The target, a CoA-binding protein: MSLSQEMLKCKTWAVVGASIHPDKFGYKIYKKLKDHGYRVYPVNPGHDEIDGDKCYHSLSELPERPEVIDMVVNPRIGIKVIEEAASLGIQYIWLQPGTHNAEIVQSIEEKGMQYVKDCVLAALK

The starting design, an 88-residue minibinder: EEEEEENEDIFDLVLLVAEMIIEIFFDDRYTEDQIKDIARNLYRDLSRFPGSMTRKEAFEWVFDYLADLAEDEDEEELMREKIEEILN

Here is the predicted structure of the unmutated complex.
Amino acid sequence: MSLSQEMLKCKTWAVVGASIHPDKFGYKIYKKLKDHGYRVYPVNPGHDEIDGDKCYHSLSELPERPEVIDMVVNPRIGIKVIEEAASLGIQYIWLQPGTHNAEIVQSIEEKGMQYVKDCVLAALK
Amino acid sequence: EEEEEENEDIFDLVLLVAEMIIEIFFDDRYTEDQIKDIARNLYRDLSRFPGSMTRKEAFEWVFDYLADLAEDEDEEELMREKIEEILN
């Protein structure tokens, strides 16, 4: 079983880069995970609410530690998110297309976390 | 299990990946209309390929198409790395 399939068995996710705009991938990914029954915390410092659900401004504000971080932000922003995730003891990082580079992957590995480079919109039917 | 996808399935995956990279990696550099235009042109070029396309050929087309969006050679090389890993 692939690491992506192991992450998809986790129930609690955070979508970092969730968006209020339905035409944005941050919204589509958030919606897709919710529609598949995951407990999904949207994280975006620019929004207080998405589709009537509370939107959190950082991983540290979440009411529980998510099992998987779904990264939907560019690497410049993502590097800070990886630092925060590591400080919170989060173990799984799902890197959507456009969210990774060598620096991101190196940071994840140095902090002892695991990651996949995959797309939930393709992985979930 | 890895599969040999039909050209249409490969094209759909390539388009999804390309649109997501343009929106996320390049952040707010491009408008929604510009992203759609880029993805539409990429699809049109892929659809005119005279035979079936391998994953390697699809990767090169996606990279060639997106490389002009890069601001410098370092960004271009990072983009090649990402596309190769996704389409692998």

The site on the target combines a helix bearing Phe25 and Ile29, the stretch from Val72 to Arg76, a loop from Gln96 to Asn101, and a patch around Cys119. The binder faces it mainly with helices 1 and 4. Nothing here is measured: all structures and effects on binding are computed predictions. Each mutant is compared with its parent, the best design so far.

## Mutant 1: Met20His

What does Met20His do in helix 1? It is predicted to be very harmful. Methionine lies against target Phe25, Ile29, Gln96, Pro97, Cys119 and Leu121, whereas the mutant cannot be placed reliably. A polar ring probably suits this largely greasy pocket poorly.

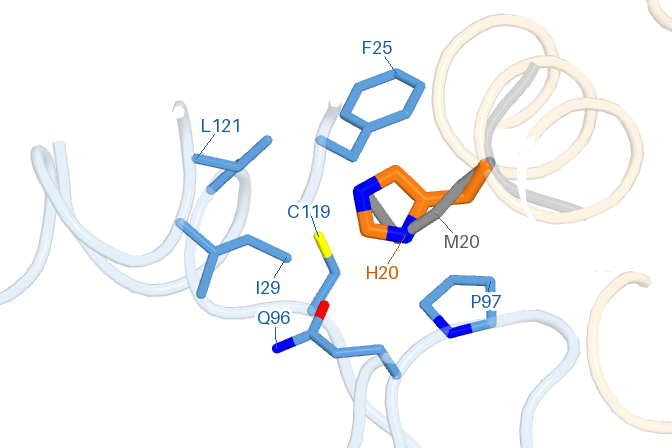
Met20His, with the old side chain gray, the new one orange, and target residues including Phe25, Pro97 and Cys119 blue. Each close-up shows one of several predicted models, with close polar atoms joined by dashes; the description keeps to bonds found in a majority of the models.

## Mutant 2: Ile21Leu

How does Ile21Leu fare next door? It underperforms in silico. Isoleucine rests on target Pro97; with leucine, no dependable binding geometry emerges. The two are isomers, so the position of the branch may matter.

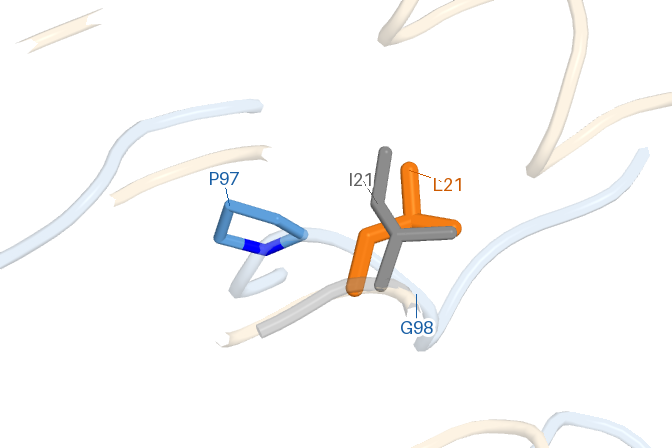
Ile21Leu beside target Pro97 and Gly98.

## Mutant 3: Lys82Gln

What follows from Lys82Gln in helix 4? The calculation favors it, and it becomes the parent. Lysine touches target His100 and hydrogen-bonds to its backbone. Glutamine does both and adds the same interactions with target Gly98, suggesting that a neutral amide matches this loop well. Elsewhere, the backbone of binder Phe25 gains a hydrogen bond to target Asn74.

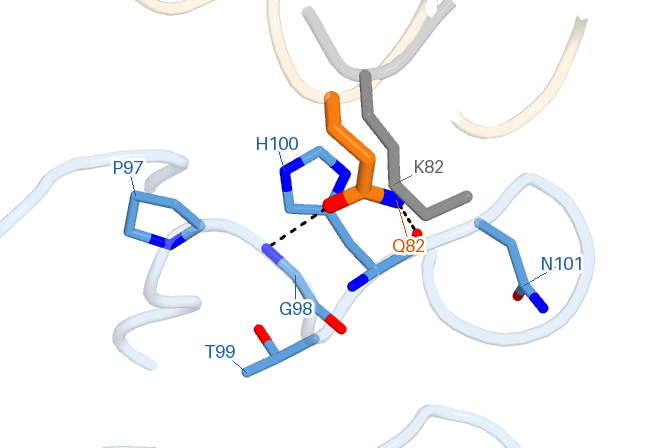
Lys82Gln with the target loop from Pro97 to Asn101.

## Mutant 4: Met20Ile

How does the nonpolar substitution Met20Ile compare? It is far inferior by the score. Methionine's packing against target Phe25, Gln96, Pro97 and Cys119 gives way to an uncertain placement of the binder. Hydrophobicity alone seems insufficient: a shorter, branched chain may lack the reach.

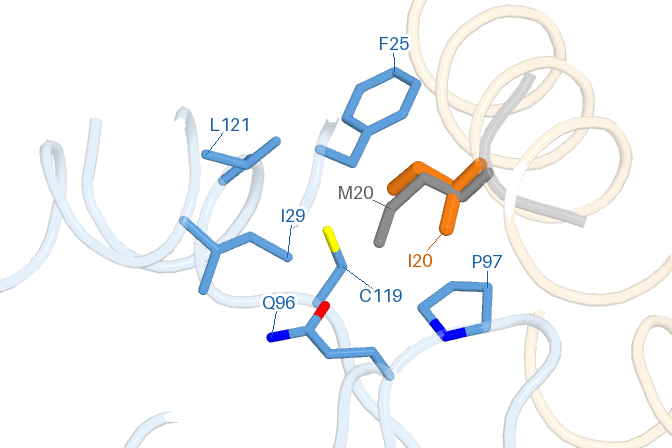
Met20Ile among target Phe25, Gln96, Pro97 and Cys119.

## Mutant 5: Asp27Trp

What happens with Asp27Trp, in the loop after helix 1? It is disfavored by the calculation. Aspartate forms a salt bridge with target Arg76, while tryptophan only grazes target Asn74. The large ring apparently finds little to bury itself against at this polar edge.

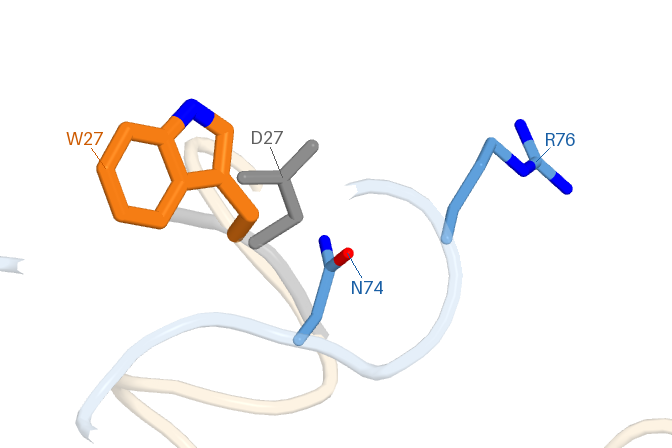
Asp27Trp near target Asn74 and Arg76.

## Mutant 6: Phe25His

What does Phe25His do at the end of the binder's helix 1? It is predicted to be harmful. Both rings touch target Gly98, but the backbone hydrogen bond to target Asn74 disappears, as does binder Asp27's salt bridge. The ring's added polarity may be unwelcome here.

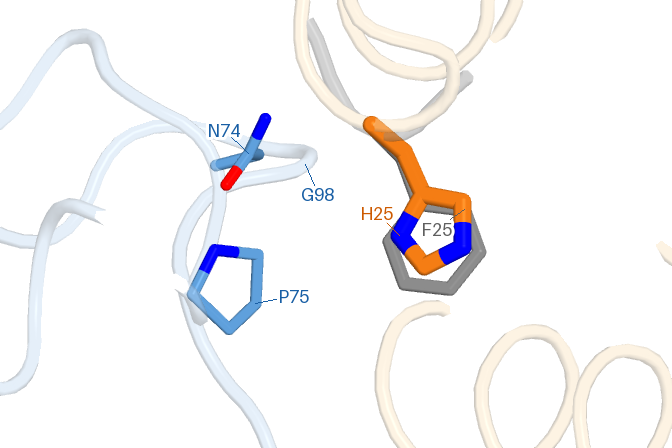
Phe25His with target Asn74, Pro75 and Gly98.

## Mutant 7: Phe25Lys

And Phe25Lys at the same position? It underperforms in silico. Lysine contacts target Pro75 and Gly98, but the binder shifts, losing its hydrogen bonds to target Asn74 and Gly98 and its salt bridge to target Arg76. A charge is probably costly against this uncharged patch.

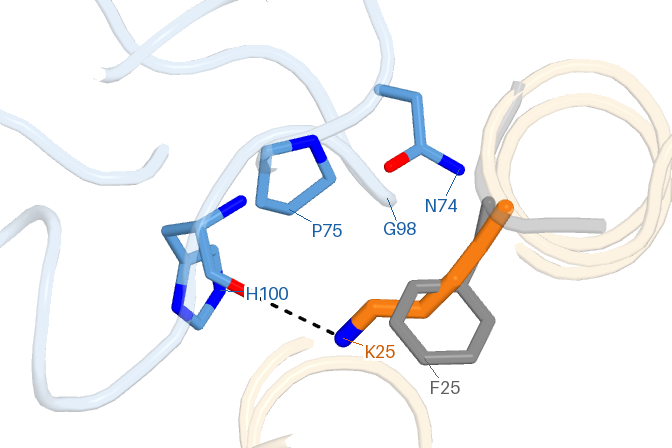
Phe25Lys with target Asn74, Pro75, Gly98 and His100.

## Mutant 8: Phe25Met

Where does Phe25Met land? It is predicted to be harmless, with no clear gain, so the parent stays. Methionine keeps the contact with target Gly98 yet loses the same hydrogen bond and salt bridge as histidine. That points to polarity, more than those losses, as histidine's problem.

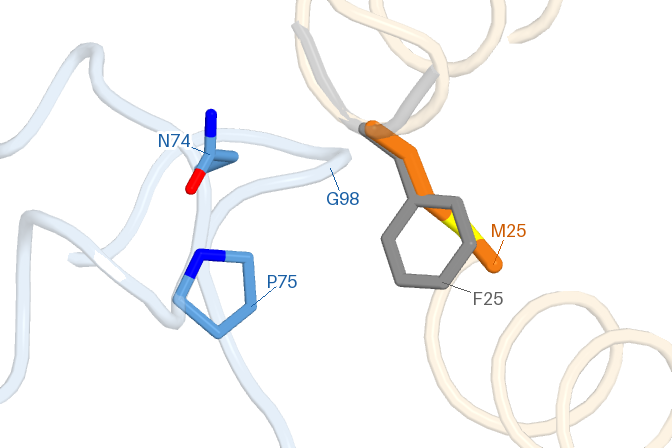
Phe25Met beside target Asn74, Pro75 and Gly98.

## Mutant 9: Ile21Leu

How does Ile21Leu behave with Gln82 in the binder? It is inferior by the score. Where isoleucine sits firmly on target Pro97, leucine only brushes that residue and neighboring Gly98. Branching close to the backbone seems to put bulk where the proline can meet it.

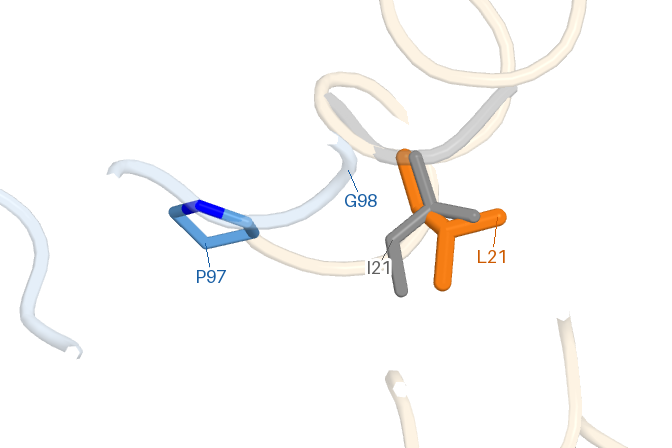
Ile21Leu near target Pro97 and Gly98.

## Mutant 10: Ile24Glu

What is the effect of Ile24Glu in helix 1? The calculation strongly disfavors it. Isoleucine nestles against target Val72, Val73 and Gly98, and the glutamate mutant has no trustworthy docked position. Burying a carboxylate beside valines is a likely cause.

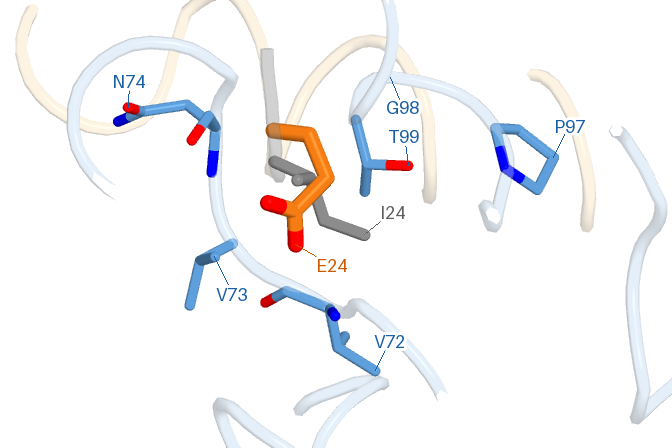
Ile24Glu among target Val72, Val73 and Gly98.

## Mutant 11: Met20Phe

How does the aromatic substitution Met20Phe fare? It underperforms in silico. Phenylalanine keeps methionine's partners and adds target Ile29 and Leu121, but binder Ile21 loses touch with target Pro97. The rigid ring may fill the pocket at its neighbor's expense.

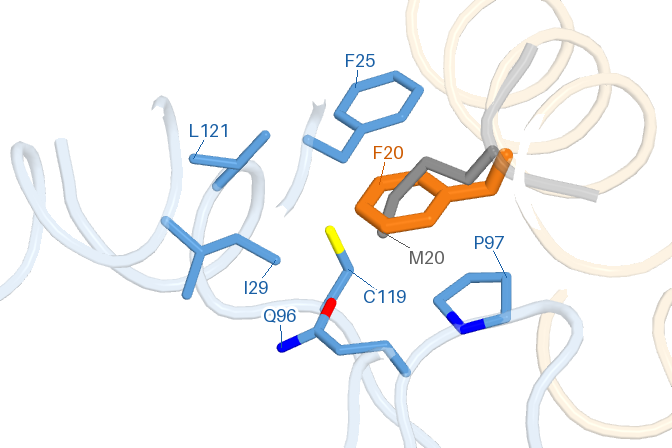
Met20Phe with target Phe25, Ile29, Pro97 and Leu121.

## Mutant 12: Ile21Thr

What comes of Ile21Thr? It is about level by the score and is not carried forward. Its contact moves from target Pro97 to Gly98. Threonine, like isoleucine, branches at the beta carbon, which may explain why it is tolerated where leucine is not.

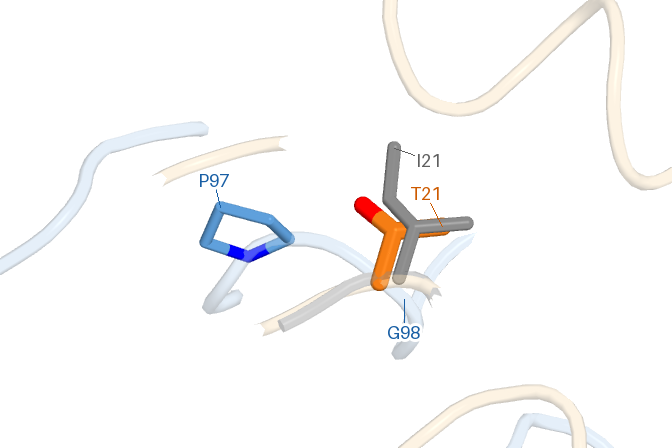
Ile21Thr beside target Pro97 and Gly98.

## Mutant 13: Ile86Tyr

What does Ile86Tyr do in helix 4? It is predicted to be helpful and joins Gln82 in the parent. Isoleucine touches only target Pro97. Tyrosine also reaches target Gln96, His100, Lys117 and Asp118, and hydrogen-bonds to target His100 and the backbone of Leu95 and Gln96. A long ring with a polar tip plausibly suits this mixed surface. Meanwhile, binder Asp28 replaces Asp27 opposite target Arg76, and binder Lys36 pairs with target Asp23.

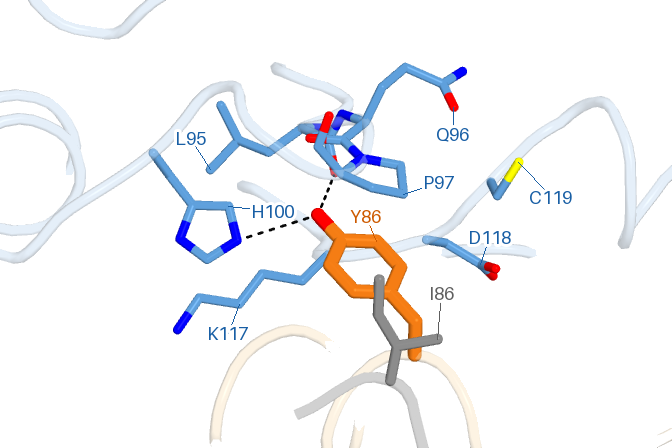
Ile86Tyr among target Leu95, Gln96, Pro97, His100 and Lys117.

## Mutant 14: Ile24Phe

How does Ile24Phe compare with this parent? It is disfavored by the calculation. Isoleucine contacts target Val72 and Val73; phenylalanine gives up Val73 and spreads onto target Phe25, Ile29, Gly98 and Thr99. A compact fit against the valines may count for more than broad contact.

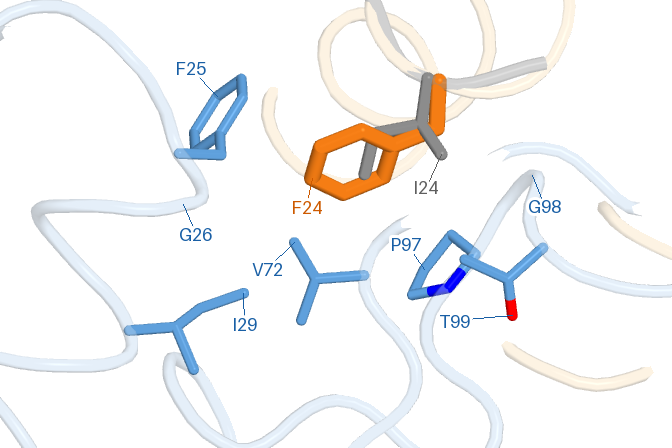
Ile24Phe with target Phe25, Ile29, Val72 and Thr99.

## Mutant 15: Phe25Leu

What about Phe25Leu in the binder? It outperforms the parent in silico and is kept. Leucine preserves the packing against target Pro75 and Gly98 and recovers the backbone hydrogen bond to target Asn74. Binder Gln82 gains a bond to the backbone of target Thr99, although binder Asp28 and Glu85 lose salt bridges. A smaller nonpolar side chain may let the helix settle more snugly.

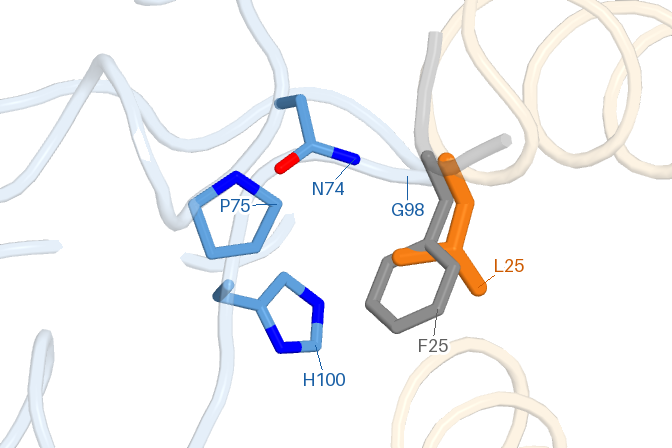
Phe25Leu beside target Asn74, Pro75 and Gly98.

## Mutant 16: Met20His

How does Met20His fare on the updated parent? It is predicted to destabilize the complex. Histidine touches target Phe25 and Pro97 and hydrogen-bonds to target Gln96, but no longer reaches Cys119, and binder Ile21 leaves target Pro97. The new bond apparently does not repay the lost packing.

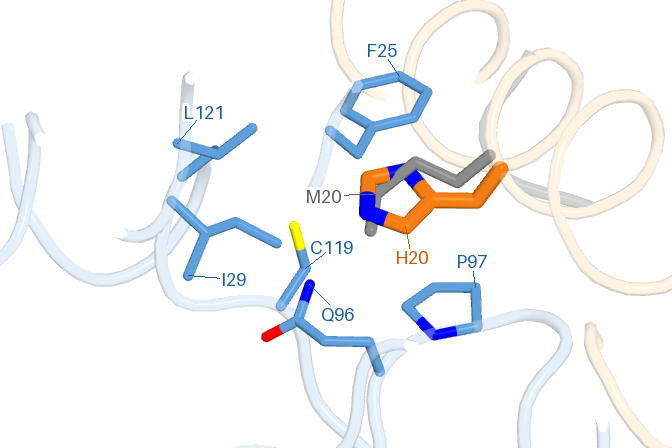
Met20His among target Phe25, Gln96, Pro97 and Cys119.

## Mutant 17: Glu19Gly

What follows from Glu19Gly in helix 1? The mutant is inferior by the score. Glutamate leans on target Phe25, which glycine scarcely reaches, and binder Leu25 loses its bond to target Asn74. Glycine may both uncover the target's ring and loosen the helix.

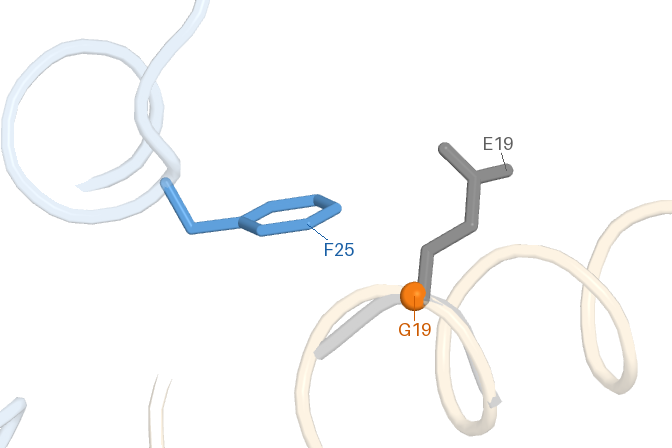
Glu19Gly next to target Phe25.

## Mutant 18: Glu23Lys

What does Glu23Lys do one turn along? It is predicted to be very harmful. Glutamate contacts target Lys24 and Phe25 and hydrogen-bonds to the latter's backbone; lysine retains only the packing against that phenylalanine. Lysine cannot accept a hydrogen bond from a backbone amide, and target Lys24 probably repels it.

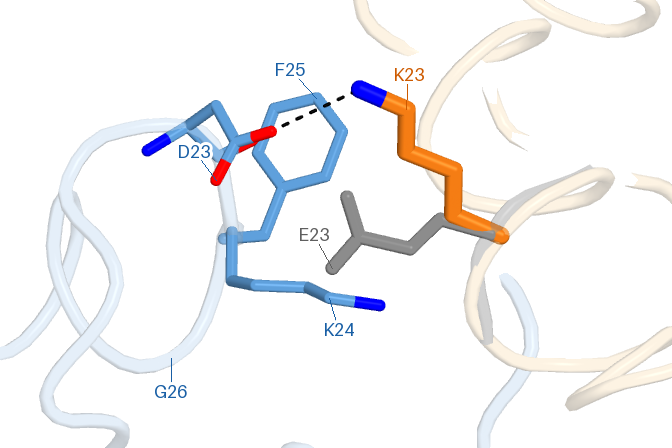
Glu23Lys with target Asp23, Lys24, Phe25 and Gly26.

## Mutant 19: Ile24Phe

How does Ile24Phe behave beside binder Leu25? It underperforms by a wide margin in silico. The ring keeps target Val72 and Gly98, trades Val73 for target Phe25 and Thr99, and its backbone bonds to target Asn74. Excess bulk is again plausible, but the contacts do not explain the larger penalty.

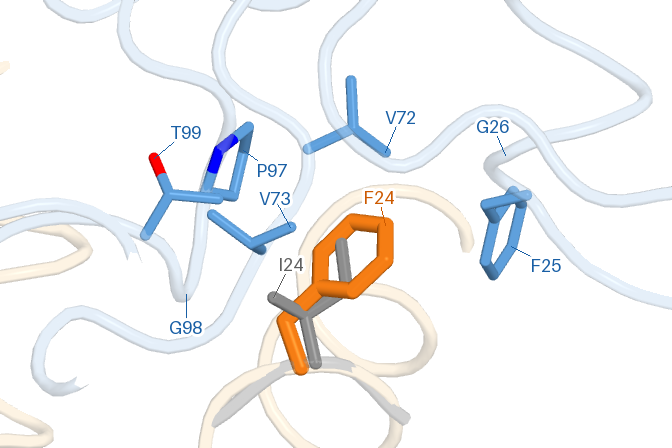
Ile24Phe among target Phe25, Val72, Val73 and Thr99.

## The resulting design

The best design carries Phe25Leu/Lys82Gln/Ile86Tyr. It is far superior to the start by the score, and its interface is predicted with confidence.

Its sequence: EEEEEENEDIFDLVLLVAEMIIEILFDDRYTEDQIKDIARNLYRDLSRFPGSMTRKEAFEWVFDYLADLAEDEDEEELMREQIEEYLN

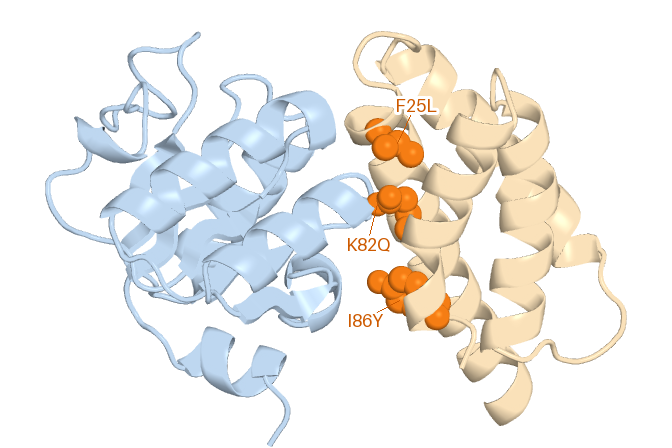
The final complex, with the target pale blue, the binder pale orange and the substituted side chains as orange spheres.

## What this target wants

The predictions favor a nonpolar face on binder helix 1, with closely matched shapes. Flexible Met20 fills the pocket between target Phe25, Pro97 and Cys119, flanked by binder Leu16 and Val17. Position 21 appears to prefer a beta-branched residue, position 24 a compact isoleucine against the target's valines, and position 25 a leucine against target Pro75 and Gly98.

Around that core, the calculations favor polar groups that meet the target's backbone: binder Glu23 at target Phe25, and binder Gln82 along target Gly98 to His100. Tyrosine is favored over isoleucine at binder position 86, although its contacts are less certain because it is not among the final model's interface residues. Binder Asp27 pairs with target Arg76, but that bridge can lapse without a predicted penalty.

The changes to avoid, by these predictions, are histidine, isoleucine or phenylalanine at binder position 20, leucine at 21, glutamate or phenylalanine at 24, and polar or charged residues at 25. Glycine at 19, a charge reversal at 23 and tryptophan at 27 are also disfavored. Touching more of the target does not by itself improve predicted binding; the shape and polarity of each side chain seem to matter more.